Designing a minibinder for a TetR/AcrR family regulator

The target is a TetR/AcrR family transcriptional regulator from Levilactobacillus.

Target sequence: MAEDKIIAAFLDLLAEQPYAKLNVRTIMSHAELTRTVFYEYFDNKDDLARVTLSTLLEGVILRASKVFTPNRTMNTATTLASLQVLRDHRHEIRLLFAVQQGEVHLRAEFQQQVANLIRAQVQQYWPQTPARKVDYFAQLFASSMITTILWFFQHEDATEAEVVAAIDTCVFQGMSGLLTQS

Starting binder sequence: MSARSRRRLRLYLRLALQYAPQFSRRHHHHHHRHGDGEDRSARRWFEFFLKRAARLLDRERRQ

Modelled complex:
């Protein structure tokens, strides 16, 4: 598929050059496709960058709505599955997390995506929790997850199970005190 | 429409719908002064995935 070829070319070039130096012409030349084909799939290189990260992490984004249970526990199976996706795409995600130019800030945008989804899940399961506490919980949890992902990328010998246990113990258990029982 | 295209369309719709609850019930008392950043961010991602779905449908119509 042309979309997949463009994404692959973008990631190849991003591994060799800063994002600022990439343009549609160079990306499409590397993909061996015409420039016109690019605009069938993407508005510009920033759109391509956002689509590339969301494509790699679509399973993680979907699972972010399911990381907790109504019983105030972490969903271990969901979290393990997400960590496996992160490990499988570690190289590409590290490249994409470095994309910061103009209005594009992929790492920060992903953090906010996670915060949005955590907020929605907390509101669903614990609707009596005051909005101010929900907001703090979502922001802190998302920030902690970014820290955890970067740590996980730096410690290749860490297992997914070890990381899930650390999230549960170090992040969720303390923060769960913000939640009002529903 | 191909099986692959149908699967991706459903995926984009599922991704978009995850953001809808955050801004679908707007309370005029607090909505823009206390939580604007989260609501705008959720709306942007909702629109982002819907645009992906629409673009997919436009390509299918042209084929």
């Amino acid at each position: 598929m042309a979309e997949d070829k463009i994404i692959a070319a973008f990631l190849d070039l991003l591994a060799e050059q800063p994002y600022a130096k990439l343009n549609v012409r160079t990306i499409m030349s590397h993909a061996e496709l015409t420039r016109t084909v690019f605009y069938e799939y993407f508005d510009n290189k920033d759109d391509l960058a956002r689509v590339t990260l969301s494509t790699l992490l679509e399973g993680v984004i979907l699972r972010a709505s399911k990381v907790f249970t109504p019983n105030r526990t972490m969903n271990t199976a969901t979290t393990l599955a997400s960590l496996q996706v992160l490990r499988d795409h570690r190289h590409e995600i590290r490249l994409l997390f470095a994309v910061q130019q103009g209005e594009v800030h992929l790492r920060a945008e992903f953090q906010q995506q996670v915060a949005n989804l955590i907020r929605a899940q907390v509101q669903q399961y614990w609707p009596q929790t005051p909005a101010r506490k929900v907001d703090y919980f979502a922001q802190l949890f998302a920030s902690s997850m970014i820290t955890t992902i970067l740590w996980f990328f730096q410690h290749e010998d860490a297992t997914e199970a070890e990381v899930v246990a650390a999230i549960d113990t170090c992040v969720f258990q303390g923060m769960s005190g913000l939640l009002t029982q529903s | 429409m191909s099986a692959r295209s149908r699967r991706r369309l459903r995926l984009y719709l599922r991704l978009a719908l995850q953001y809808a609850p955050q801004f679908s019930r707007r309370h005029h008392h607090h909505h823009h002064r206390h939580g604007d950043g989260e609501d705008r961010s959720a709306r942007r991602w909702f629109e982002f995935f819907l645009k992906r779905a629409a673009r997919l449908l436009d390509r299918e119509r042209r084929q």

All structures and outcomes here are computed predictions, untested by experiment.

1. In the binder's second helix, S41 touches target Q112 and N116, and F48 rests on target R50 and V51. What would you expect S to K at position 41 and F to W at position 48 to do to binding? They are predicted to weaken it, so the starting design remains the parent sequence. W48 adds a hydrogen bond to target D47, but K41 finds no steady partner and the binder shifts, perhaps to accommodate the larger ring.

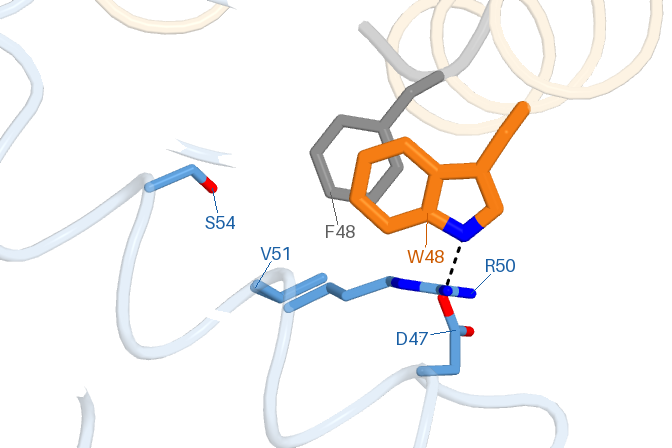
F to W at position 48 near target D47, R50 and V51, with the old side chain gray, the new one orange and target residues blue. Only one of the repeated predictions is pictured each time, with dashes for its possible hydrogen bonds; the text goes by what most predictions agree on, which may be fewer bonds.

2. Binder F49 touches target S54, while R55 contacts target Y39, Y41 and F42 and forms salt bridges with D43 and D47. Are F to Y at position 49 and R to K at position 55 expected to increase affinity? No; little change is expected, and the parent stays. Y49 hydrogen-bonds to target S54 and Q113, while K55 keeps only the D43 bridge. Gain and loss may cancel.

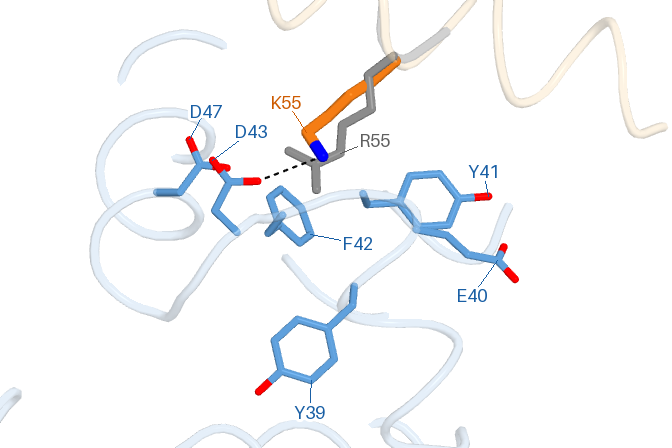
R to K at position 55, near target Y41, D43 and D47.

3. Binder E38 hydrogen-bonds to target Q139 near the like-charged D135, and R52 contacts target E3, Y41 and V51. Is a variant with E to Q at position 38 and R to S at position 52 worth synthesizing, judging by its predicted affinity? No, it is expected to bind far worse. No reliable complex emerges. Serine's short reach may outweigh any relief of charge repulsion.

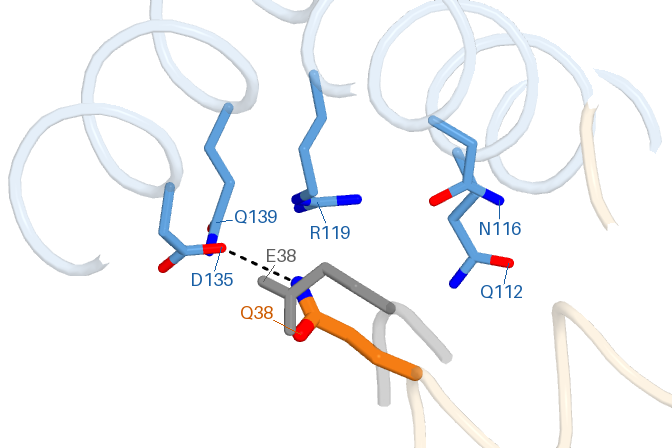
E to Q at position 38, near target D135 and Q139.

4. Binder F48 and F49 lie against target R50, V51 and S54. Do F to K at position 48 and F to H at position 49 leave predicted binding better or worse? Much worse, with no dependable placement of the binder. Both replacements reduce hydrophobic surface, and lysine may be repelled by target R50.

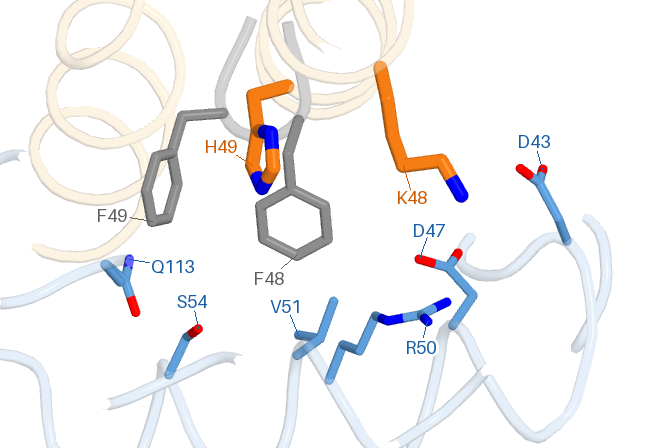
F to K at position 48 and F to H at position 49, near target R50, V51 and S54.

5. First-helix L11 touches target E58 and L62, while binder F49 meets target S54 and binder R52 pairs with target E3. Would you keep L to A at position 11, F to P at position 49 and R to Y at position 52? Drop them; predicted binding suffers greatly. The arrangement becomes uncertain. Proline could disrupt the second helix, and alanine offers little packing surface.

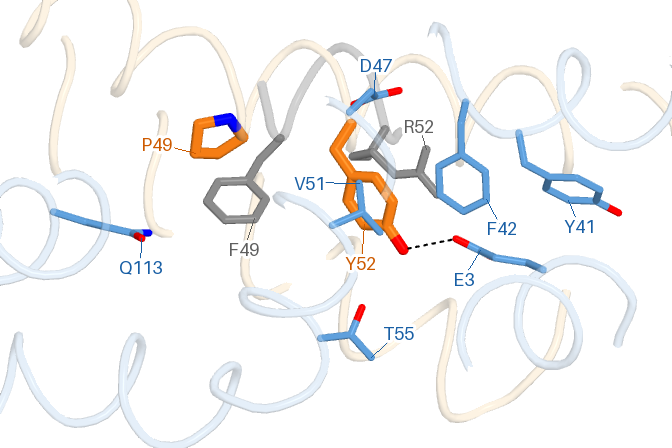
R to Y at position 52 and F to P at position 49, near target E3, V51 and Q113.

6. Binder Q18 hydrogen-bonds to target I61 and S65, and binder R55 and R59 both touch target Y41. How would you expect Q to W at position 18, R to K at position 55 and R to V at position 59 to affect binding? They are predicted to weaken it sharply. No convincing complex is found. Since K55 is tolerated in variant 2, bulky W18 or short V59 seems the likelier cause.

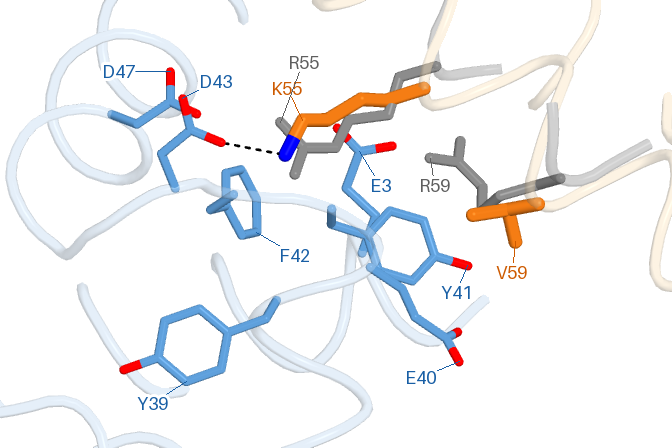
R to K at position 55 and R to V at position 59, near target Y41, D43 and D47.

7. Besides its hydrogen bonds, binder Q18 touches target L62 and L117, while binder R52 contacts target E3, Y41 and V51. Are Q to F at position 18 and R to H at position 52 expected to raise affinity? Yes, an increase is expected, and this variant becomes the parent sequence. The binder shifts, setting F18 against target N116, L117 and A120, while H52 hydrogen-bonds to target D47 and still touches V51. A ring plausibly suits the largely nonpolar patch at L117, though either replacement could drive the gain.

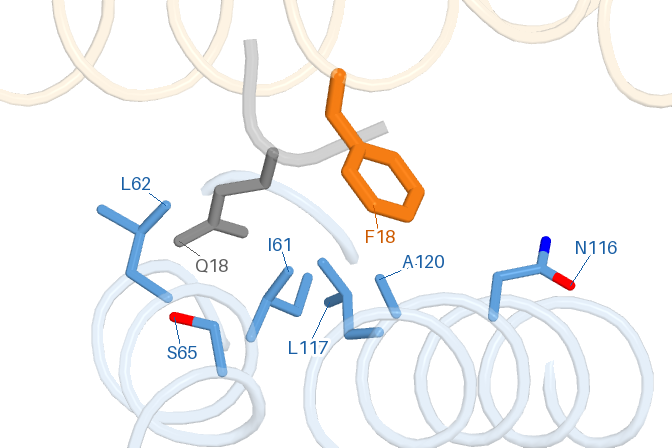
Q to F at position 18, near target N116, L117 and A120.

8. Binder R8 pairs with target E3 and D4, L11 covers target S54, E58 and L62, and K51 pairs with target D43 and D47. Are R to Y at position 8, L to G at position 11 and K to R at position 51 worth making? No, the variant is predicted to bind far worse. R51 preserves its salt bridges, but Y8 cannot form any and G11 only grazes target E58. Lost charge pairing and packing are the likely costs.

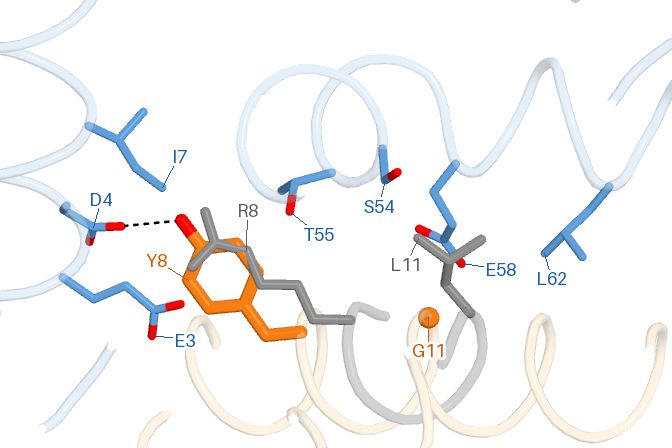
R to Y at position 8 and L to G at position 11, near target E3, D4, E58 and L62.

9. Binder F49 now only brushes target S54 and Q113, while R55 still pairs with target D43 and D47. Is predicted binding better or worse with F to L at position 49 and R to E at position 55? Far worse, the model suggests, and it settles on no clear complex. Glutamate would face two negative charges, a plausible source of repulsion.

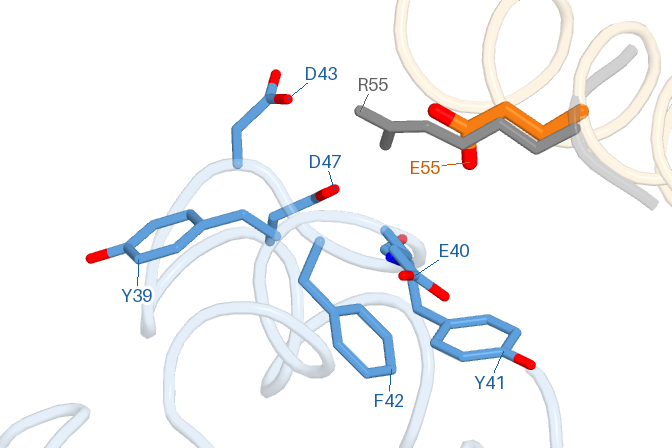
R to E at position 55, near target D43 and D47.

10. In the first helix, binder R4 pairs with target D4, and Y19 hydrogen-bonds to target N116. Would you keep or drop R to E at position 4 and Y to K at position 19? Drop them; computed binding falls steeply. The binder shifts, E4 touches target M1 and sits near the like-charged D4, and K19 hardly reaches target N116 and L117. Both changes probably loosen this helix's hold.

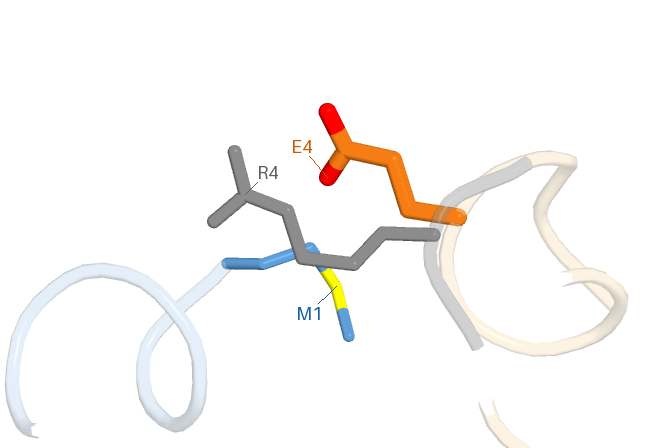
R to E at position 4 near target M1, with the old binder laid onto the new pose.

11. Binder L15 touches target I61, while Q22 and H29, farther along the first helix, have no steady partners. What do you expect from L to M at position 15, Q to E at position 22 and H to Q at position 29? Binding is predicted to strengthen, so all three enter the parent sequence. M15 reaches both target I61 and L117, while E22 and Q29 make no steady contact. Methionine's flexible reach may explain the gain, but it is not tested alone.

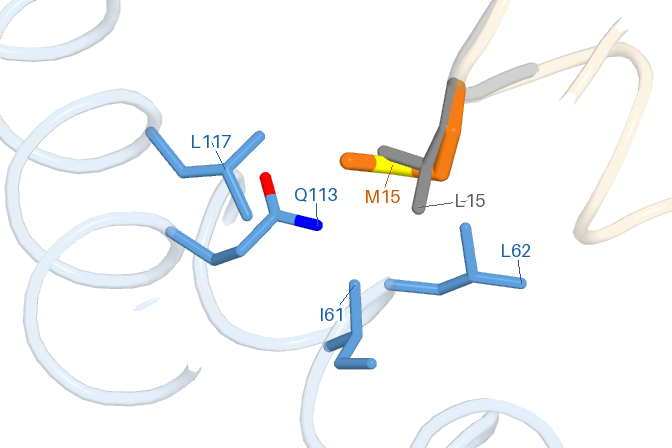
L to M at position 15, near target I61 and L117.

12. Binder L11 nestles among target S54, T55, E58 and L62, and Y19 hydrogen-bonds to target Q113 and N116. Are L to Y at position 11 and Y to S at position 19 expected to increase affinity? No; a large decrease is expected. Y11 hydrogen-bonds to target S54, but S19 has no steady partner and binder R8 loses its bridge to target D4. Serine is probably too short, and tyrosine may crowd the helix.

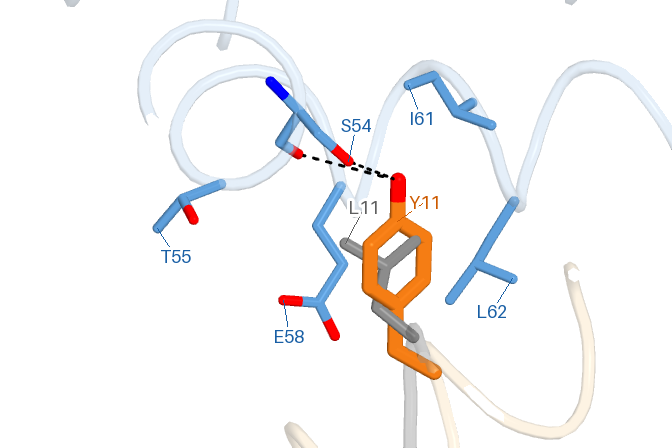
L to Y at position 11, near target S54, E58 and L62.

13. Binder S5 has no steady contact, E38 sits near target D135, and R55 engages target Y41, F42, D43 and D47. Would S to E at position 5, E to L at position 38 and R to K at position 55 merit synthesis? No, predicted binding is far worse. E5 stays unengaged, L38 gains contacts with target A115, N116, R119 and Q139, and K55 retains only D43. Given variant 2, these contacts do not readily explain so large a fall.

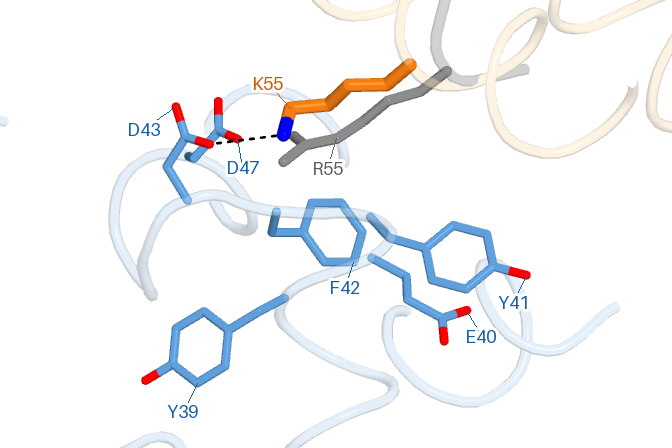
R to K at position 55, near target Y41, F42, D43 and D47.

14. Binder F48 leans on target R50 and V51, and F49 skims target S54 and Q113. Does F to L at both positions 48 and 49 leave computed binding better or worse? Much worse in the model, which cannot place the binder reliably. Hydrophobicity alone seems insufficient, so ring size or shape may matter.

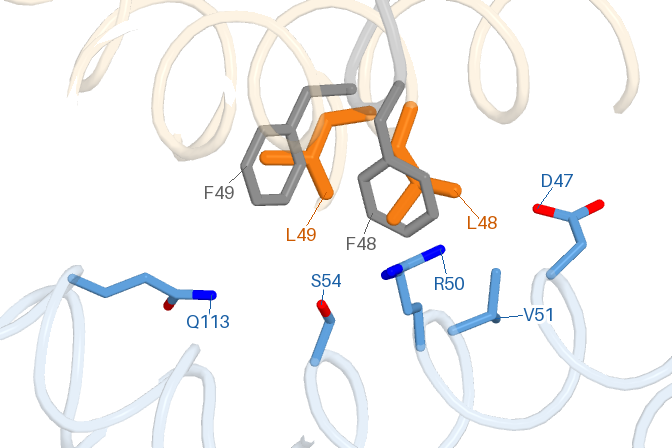
F to L at positions 48 and 49, near target R50, V51 and S54.

15. Binder Y12 rests on target T55, while S5 and S41 have no steady partners. Would you keep S to E at position 5, Y to R at position 12 and S to N at position 41? Drop them; binding is predicted to suffer badly, and no trustworthy complex emerges. Losing the ring at 12 may matter, though E5 also appears in the poorly faring variant 13.

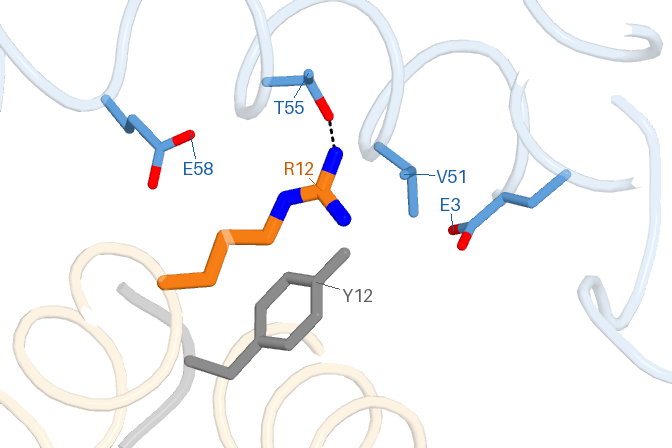
Y to R at position 12, near target T55.

16. Binder F18 covers target N116, L117 and A120, and W45 lies on target E109 and Q113. What would you expect F to Q at position 18 and W to Y at position 45 to do to binding? They are predicted to weaken it greatly, so the parent stays. Q18 keeps only target L117 and Y45 only target E109, suggesting that reduced coverage costs both helices.

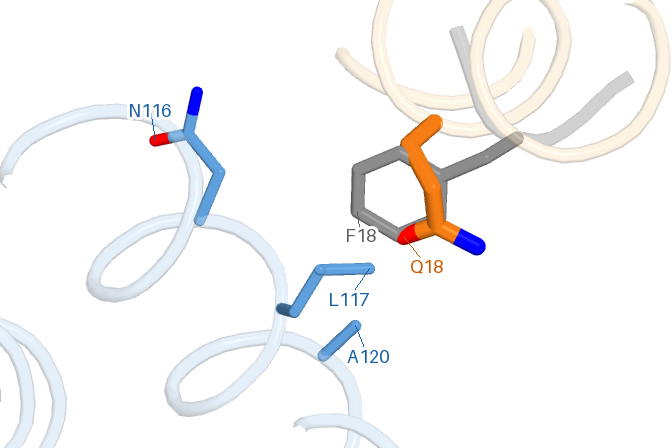
F to Q at position 18, near target N116, L117 and A120.

The best predicted binder is variant 11, carrying M15, F18, E22, Q29 and H52.

Final sequence: MSARSRRRLRLYLRMALFYAPEFSRRHHQHHHRHGDGEDRSARRWFEFFLKHAARLLDRERRQ

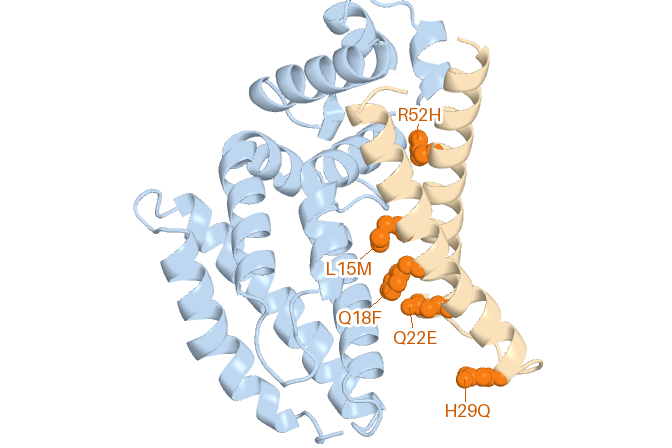
The final complex, with the target pale blue, the binder pale orange and side chains that differ from the start as orange spheres.

For this target, the predictions favor positive charge at binder positions 4 and 8, facing target E3 and D4, and at 51 and 55, facing target D43 and D47. Between these anchors, they favor nonpolar L11, M15 and F18 along target L62, I61 and L117, with binder Y19 reaching target Q113 and N116. On the second helix, they favor W45, F48 and an aromatic ring at 49, with H52 beside target D47 and V51.

Because replacements come in groups, individual preferences remain inferences. The predictions argue against acidic residues facing the target's acidic patches, small side chains at 11 or 19, proline within the second helix, and stripping aromatic rings from the interface.